The starting design was a nanobody modelled against an ISKra4 family transposase, lying along a strand rich in charged residues.

Target: MRFAIQLMIDRGDAAGETQEIISFERTNGALLIDELGLSLEEAKSALAALQIAITDAQVMDHSRRGRPCPCCHQPRQLKDKRTITVRTCFGKLALPSPRYRCCRCHEGPGVVAPVVAALPERVTPDLLALEARWASLTAYGVTAALLADVLPIDKAVNASTIRNDAMRVAERLEAELGA

Starting binder: QVQLVESGGGLVQPGGSLRLSCAASGFDLEDYQMNWVRQPPGKGLEWVSGIPGGGNEKTYADSVEGRFTIIRDNDKKMVYLQMTSLKTEDTAVYYCAKDKEPYDDDDFYGDDYDSEGQGTQVTVSS

Predicted starting complex, target first:
């Protein structure tokens, strides 16, 4: 018996999109406890694949909307694309960030980057919250290992990563309170 | 003195393949994003592809994605552009270009290129 998980993207126009995220098989003719439902690793893989598919669509839409000049509405010339990385609960994303040349009607910088401008942080708030919460309960290295057990986080995450993120969260809380 | 020397251009039929080479000297190649840009006849420069110093996060213009592959060899100081399924609109002078500044994750708005090479002509015609 084969199962498949699909993502449907409805942009409100006449053309919806569907894509297969993962598929997996289960043994026919028996109910086996080690095949009952999704395994932890299958769930992590599904979440990682969903995260990539969703964010790719979000970034593509944002880039397309940010290409026209706000003054004359002509599409800006593509200067190049960069890649930015963002850590999330469901993996580290490599997001394409197009950079556009300003048109002549626009004063100011010669280049704009709508994706970078929208994403000033390189770690999602929900991942930061988990890292900070669990780092308050145990050692930084243990926090990294526990998160990796239950979430498809980036394998390069280590004690230093957790420490730096926990300190960033603490600094923000002090700034919010010390005003 | 940064030097970038392109080669490998030529005349090819539509659907054909070419591999462009860029020999880089005068800087630590591994510290910079490298790019291919092209100038079609009667048009301005058009960015084609980029590759950061680590080689992992390659980027492509929409018009070439799936057909072109950028490659770097930091040990040999070489950058390549493998072109396949070539179209007549790919006809251009191709230039290898170095970012002016070393790669930096915090550089949101970036800089222009150093594109000092002579370029290599690619002509796609039946």
């Amino acid at each position: 018996m084969r199962f498949a998980i699909q993502l449907m993207i409805d942009r409100g126009d006449a053309a919806g999109e569907t894509q297969e995220i993962i598929s997996f098989e289960r043994t026919n003719g028996a109910l086996l406890i080690d095949e009952l439902g999704l395994s932890l690793e299958e769930a992590k893989s599904a979440l990682a694949a969903l995260q990539i598919a969703i964010t790719d669509a979000q970034v593509m839409d944002h880039s397309r909307r940010g290409r026209p000049c706000p003054c004359c509405h002509q599409p800006r010339q593509l200067k190049d694309k960069r890649t930015i990385t963002v850590r999330t609960c469901f993996g580290k994303l490599a997001l394409p960030s197009p950079r556009y040349r300003c048109c002549r009607c626009h004063e100011g910088p010669g280049v704009v980057a709508p994706v970078v401008a929208a994403l000033p942080e390189r770690v999602t708030p929900d991942l930061l919250a988990l890292e900070a919460r669990w780092a308050s309960l145990t050692a930084y290295g243990v926090t990294a290992a526990l998160l990796a057990d239950v979430l498809p986080i980036d394998k390069a995450v280590n004690a230093s990563t957790i420490r730096n993120d926990a300190m960033r969260v603490a600094e923000r809380l002090e700034a919010e309170l010390g005003a | 003195q940064v030097q970038l020397v392109e080669s490998g251009g030529g005349l090819v039929q539509p659907g054909g393949s070419l591999r462009l080479s860029c020999a880089a000297s005068g800087f630590d190649l591994e510290d910079y994003q490298m790019n291919w840009v092209r100038q079609p006849p009667g048009k301005g420069l058009e960015w084609v592809s980029g590759i950061p110093g680590g080689g992992n996060e390659k980027t492509y213009a929409d018009s070439v994605e799936g057909r072109f592959t950028i490659i770097r060899d930091n040990d040999k100081k070489m950058v390549y552009l493998q072109m396949t399924s070539l179209k007549t609109e790919d006809t251009a002078v191709y230039y290898c270009a170095k970012d002016k500044e070393p790669y930096d994750d915090d550089d949101f708005y970036g800089d222009d290129y150093d594109s000092e090479g002579q370029g290599t002509q690619v002509t796609v015609s039946s």

Binder W47 lay across target L78 through K81, and binder Q33, E57 and T59 hydrogen-bonded along target K81 through T83. Binder D62, D99 and D112 formed salt bridges with target K81, R82 and R101, respectively. All complexes here were modelled, and the outcomes are predictions drawn from them, not measurements.

Round 1 introduced E57L, Y103P and D106E. E57 had rested on target T83 with a backbone hydrogen bond, Y103 had grazed it, and D106 had no stable contact. Predicted binding was stronger, and this design became the parent. L57 reached target T83, A94, L95 and P96, a largely nonpolar patch that plausibly suited leucine better than glutamate. P103 and E106 found no partners, though no mutation was tested alone.

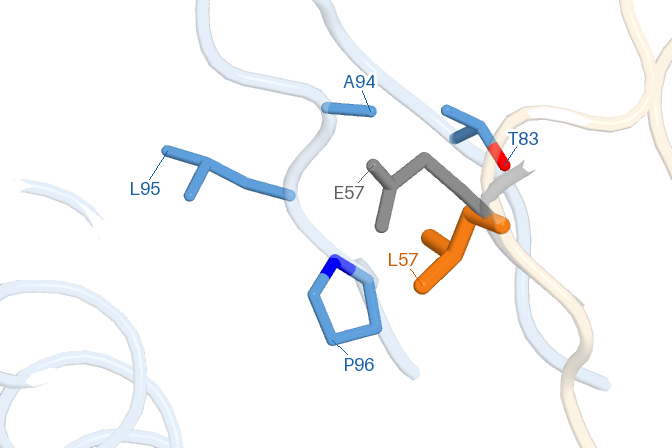
E57L beside target T83, A94, L95 and P96, with the old side chain gray, the new one orange and target residues blue. Only one of the repeated predictions is pictured each time, with dashes for its possible hydrogen bonds; the text follows the consensus of the predictions, so the two can differ.

Round 2 tried E30D and D105S, at positions with no lasting target contact in the parent. The result was a predicted gain, and both were kept. Neither new residue engaged the target, but Q33 gained hydrogen bonds to target T83, and D104 to target T85, suggesting an indirect effect.

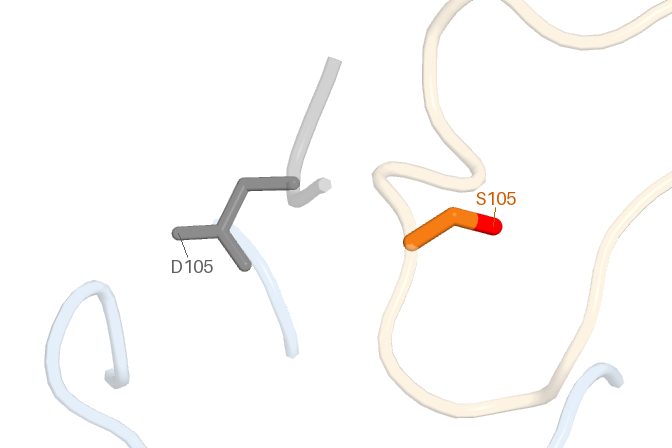
D105S, with no target residue near enough to draw.

In round 3, T59E replaced a threonine resting against target K81. Predicted binding was far weaker, and the mutation was dropped. E59 did form a salt bridge with that lysine, while D104 lost its bond to target T85. The cost of partly burying a carboxylate may have outweighed the pairing.

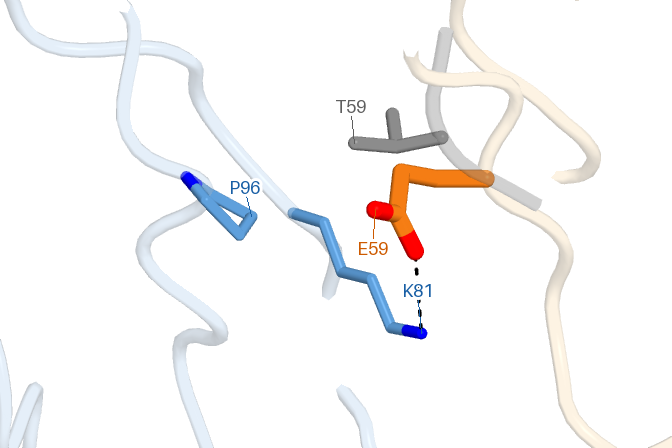
T59E with target K81 and P96.

Round 4 paired D99S with G110L. D99 had been salt-bridged to target R82, and G110 had skimmed target R99. A large predicted loss left the parent unchanged. The variant could not be placed reliably on the target, so either the missing charge or the replacement of a flexible glycine could have been responsible.

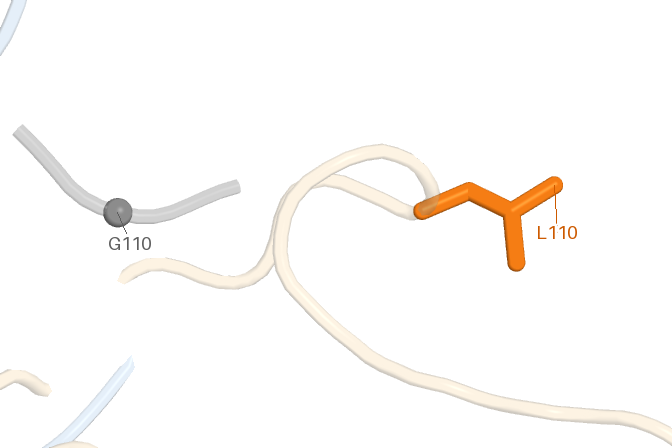
G110L overlaid on the parent's pose, with no target residue in drawing range.

Round 5 tested Q33R. The glutamine had hydrogen-bonded to the backbone of target K81 and T83, and to the T83 side chain. Predicted binding weakened, so Q33 stayed. R33 sat against target R82, probably repelled by its like charge, and the pose shifted, taking L57 off target L95 and P96.

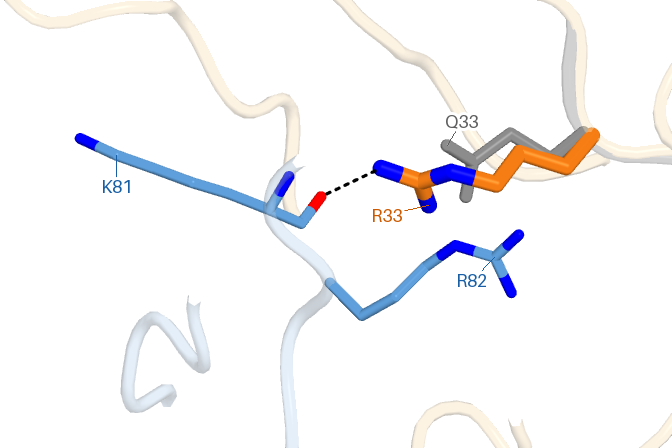
Q33R with target K81 and R82.

Round 6 made P52S, where proline had leaned on target T83. This brought a predicted gain and a new parent. S52 kept that contact, while P103 gained contact with target T83 and a backbone-to-backbone hydrogen bond with target T85, which D104 released. Removing the rigid proline may have let neighbouring loops settle along the strand.

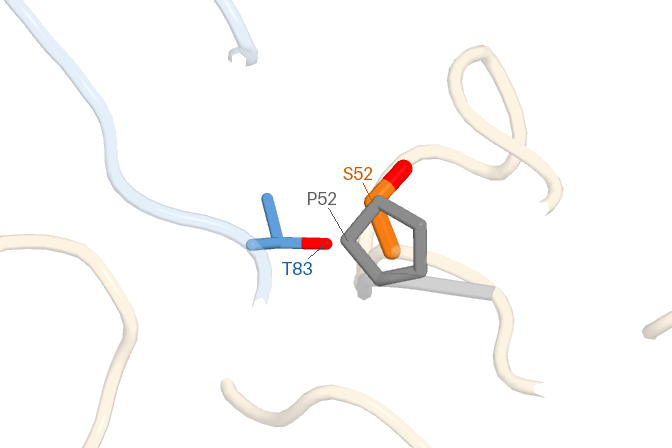
P52S with target T83.

Round 7 combined D99E, Y109W and G110R. D99 had paired with target R82, Y109 had covered target V112 and A113, and G110 had brushed target R99. Predicted binding hardly moved, and none was kept. E99 preserved the salt bridge, W109 lay on target V111 and V112, and R110 found no partner. A new F108 backbone bond to target R99 may have offset the loss of P103's contacts with target T83 and T85.

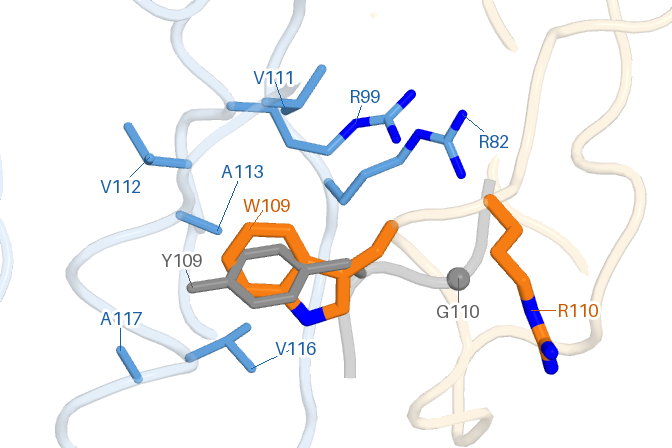
Y109W and G110R with target residues including R99, V111, V112 and A113.

In round 8, D111N neutralized an aspartate at the fringe of target R82. There was no clear predicted change, and the parent stood. N111 made no stable contact, suggesting that the charge had contributed little.

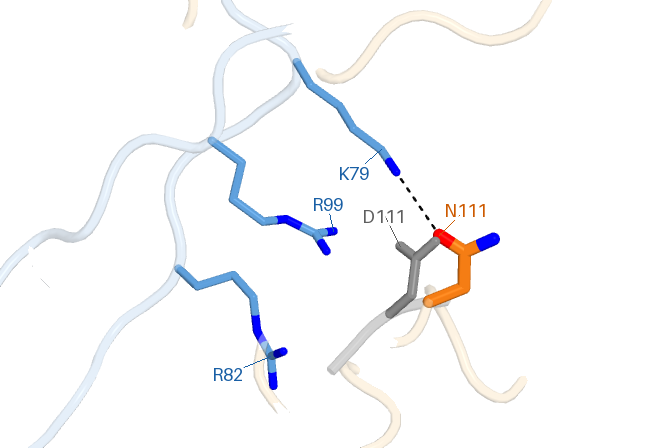
D111N with target K79, R82 and R99.

Round 9 tried E106D. By then, E106 had a salt bridge to target R168 and a hydrogen bond to the backbone of target R122. Predicted binding stayed level, and E106 remained. The shorter aspartate made neither contact, so these links were probably dispensable.

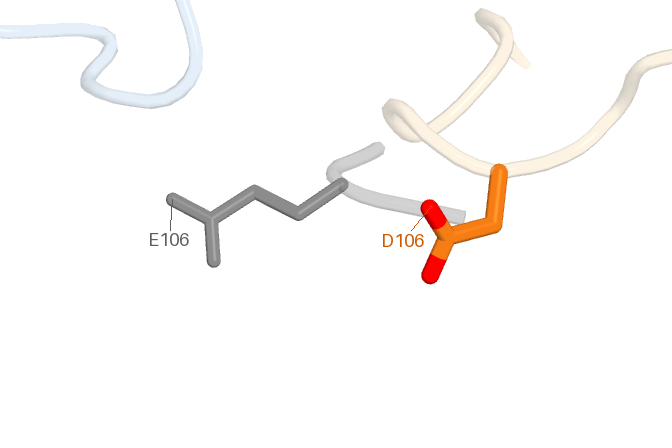
E106D, with no target residue close enough to show.

Round 10 introduced G54E and G110D. G54 had no regular partner, and G110 had only grazed target R99. Predicted binding strengthened, and both mutations were carried forward. E54 formed a salt bridge with target K92, while D110 remained marginal. The new charge pair was a plausible cause, though either acid could have complemented this basic surface.

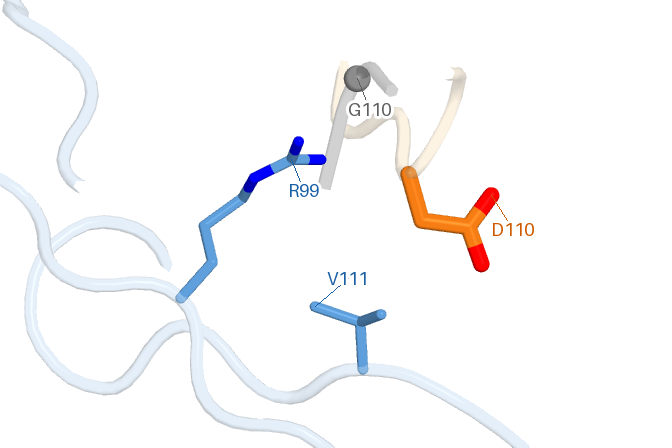
G110D with target R99 and V111.

Round 11 made E54Y, D99E and D111Y. E54 had paired with target K92, while target R82 had been held by the D99 side chain and D111 backbone. The predicted loss was large, and the set was discarded. Y54 lost contact, E99 kept its salt bridge, and Y111 lay against target R82. The broken lysine pairing or crowding around the arginine may have contributed.

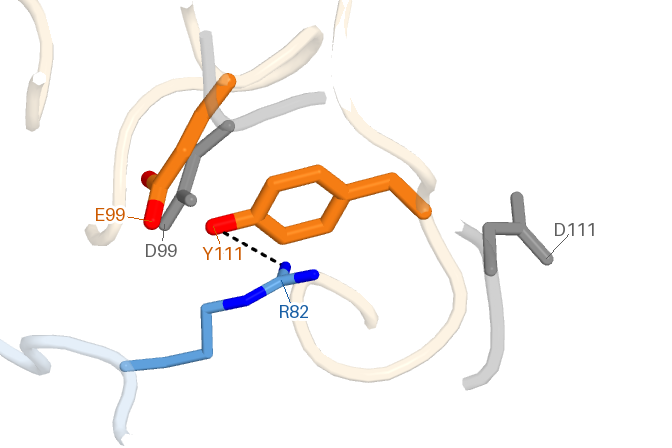
D111Y and D99E with target R82.

Round 12 tested Q33Y, replacing the glutamine bonded to target K81 and T83. Predicted binding fell sharply, and the parent was retained. Y33 touched target R82 but made none of those hydrogen bonds. The pose moved and E54 parted from target K92, suggesting that the ring fitted poorly.

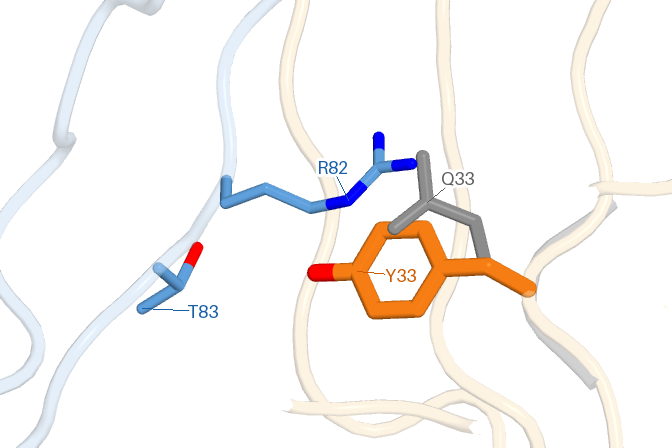
Q33Y with target R82 and T83.

Round 13 combined D99E, P103S and E106Y. D99 had paired with target R82, P103 had lined target T83 through T85, and E106 had held target R122 and R168. Predicted binding was about the same, and nothing was adopted. Those contacts largely vanished as the pose shifted, perhaps compensated by new salt bridges from D110 to target K79 and R101.

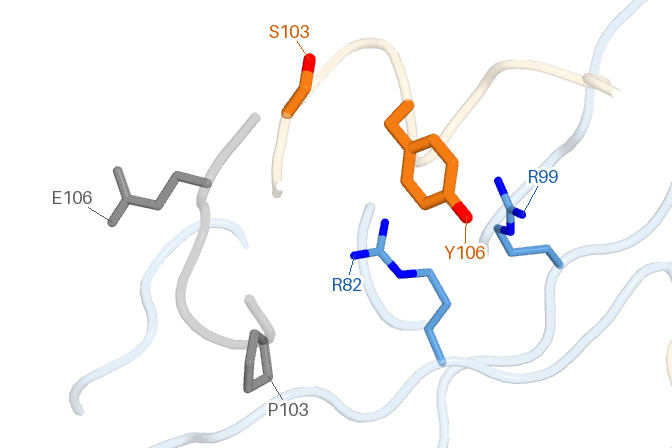
E106Y and P103S with target R82 and R99.

Round 14 tried L29F, F108Y and D110G. L29 and F108 had no persistent contacts, and D110 had skimmed target R99. With neither a predicted gain nor a loss, the parent stayed. F29 remained unengaged, Y108 met target V116 and R122, and the G110 backbone bonded to target R99. Losses elsewhere, including the S105 bond to target R122, may have cancelled any benefit.

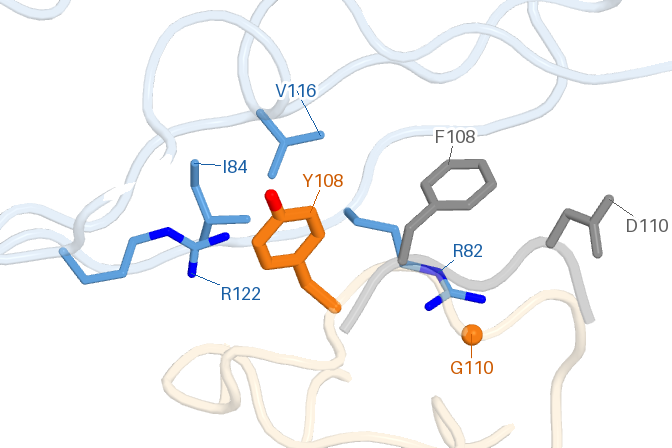
F108Y and D110G with target R82, I84, V116 and R122.

In round 15, Q33W replaced the amide linking the binder to target K81 and T83. Much weaker predicted binding ruled it out. W33 rested on target R82 in a displaced pose that separated S52 from target T83. Like arginine and tyrosine, tryptophan seemed too large to reproduce glutamine's hydrogen bonds.

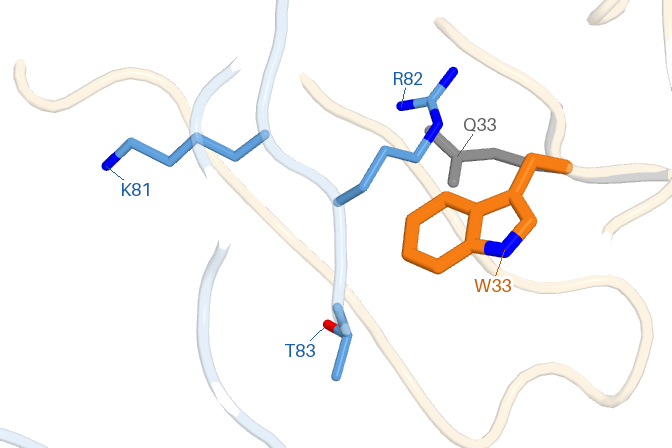
Q33W with target K81, R82 and T83.

Round 16 made Y113L, removing a tyrosine that touched and hydrogen-bonded to target D80. The prediction was essentially unchanged, and Y113 was retained. L113 only brushed target D80 and R82, but F108 picked up target A113 and V116 and D110 paired with target K79, possibly making up the difference.

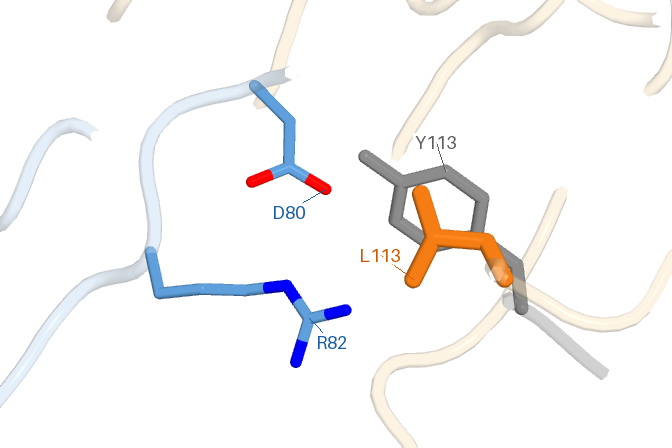
Y113L with target D80 and R82.

Round 17 paired F108L with D111A. F108 had no firm contact, and D111 had bonded to target R82 through its backbone. Predicted binding held steady, and neither was kept. L108 stayed unengaged, while the A111 backbone bonded to target R82 and R99, consistent with a contact that did not need the acid.

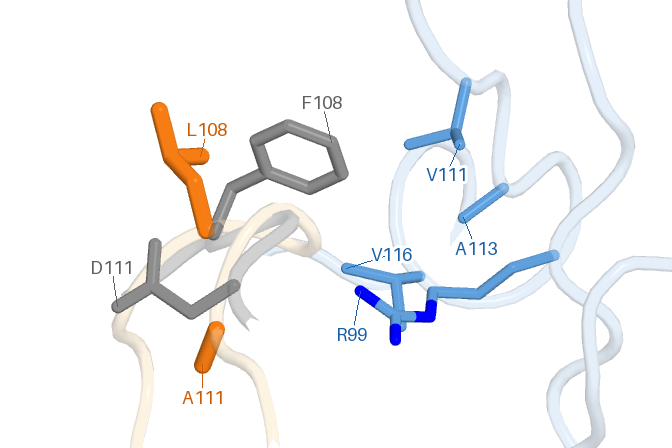
D111A and F108L with target R99, V111, A113 and V116.

The best design was the one from round 10, with predicted binding far stronger than at the start and a confidently modelled interface. It carried E30D, P52S, G54E, E57L, Y103P, D105S, D106E and G110D.

Final binder: QVQLVESGGGLVQPGGSLRLSCAASGFDLDDYQMNWVRQPPGKGLEWVSGISGEGNLKTYADSVEGRFTIIRDNDKKMVYLQMTSLKTEDTAVYYCAKDKEPPDSEDFYDDDYDSEGQGTQVTVSS

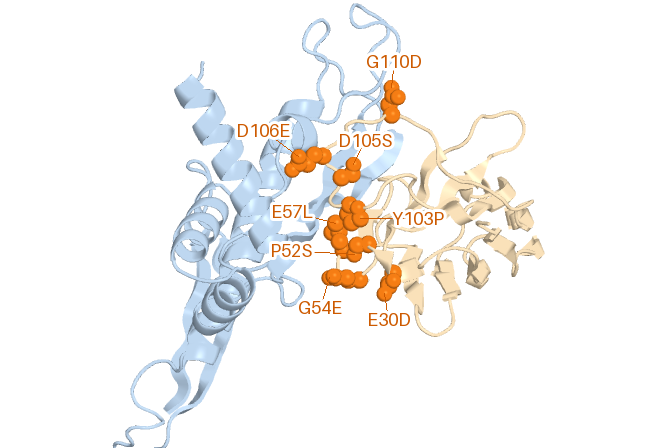
The final complex, with the target pale blue, the binder pale orange and side chains that differ from the start as orange spheres.

The predictions favored a binder fitted closely to the target strand from D80 to T85. On the binder, that meant glutamine at 33 for hydrogen bonds, a small serine at 52 and a neutral threonine at 59, with W47 packed alongside. Leucine at 57 on target A94 through P96, and acids at 54 and 99 facing target K92 and R82, also appeared favorable. These were only changed in combinations, however, and one shifted pose did without the salt bridge to target R82.

Binder positions 106, 108, 109 and 113 tolerated substitutions, and extra contacts there brought no clear predicted gain. The predictions argued against bulky or positive residues at 33, glutamate at 59, and the combinations D99S with G110L and E54Y with D99E and D111Y. Even on this basic surface, a new salt bridge did not guarantee stronger predicted binding.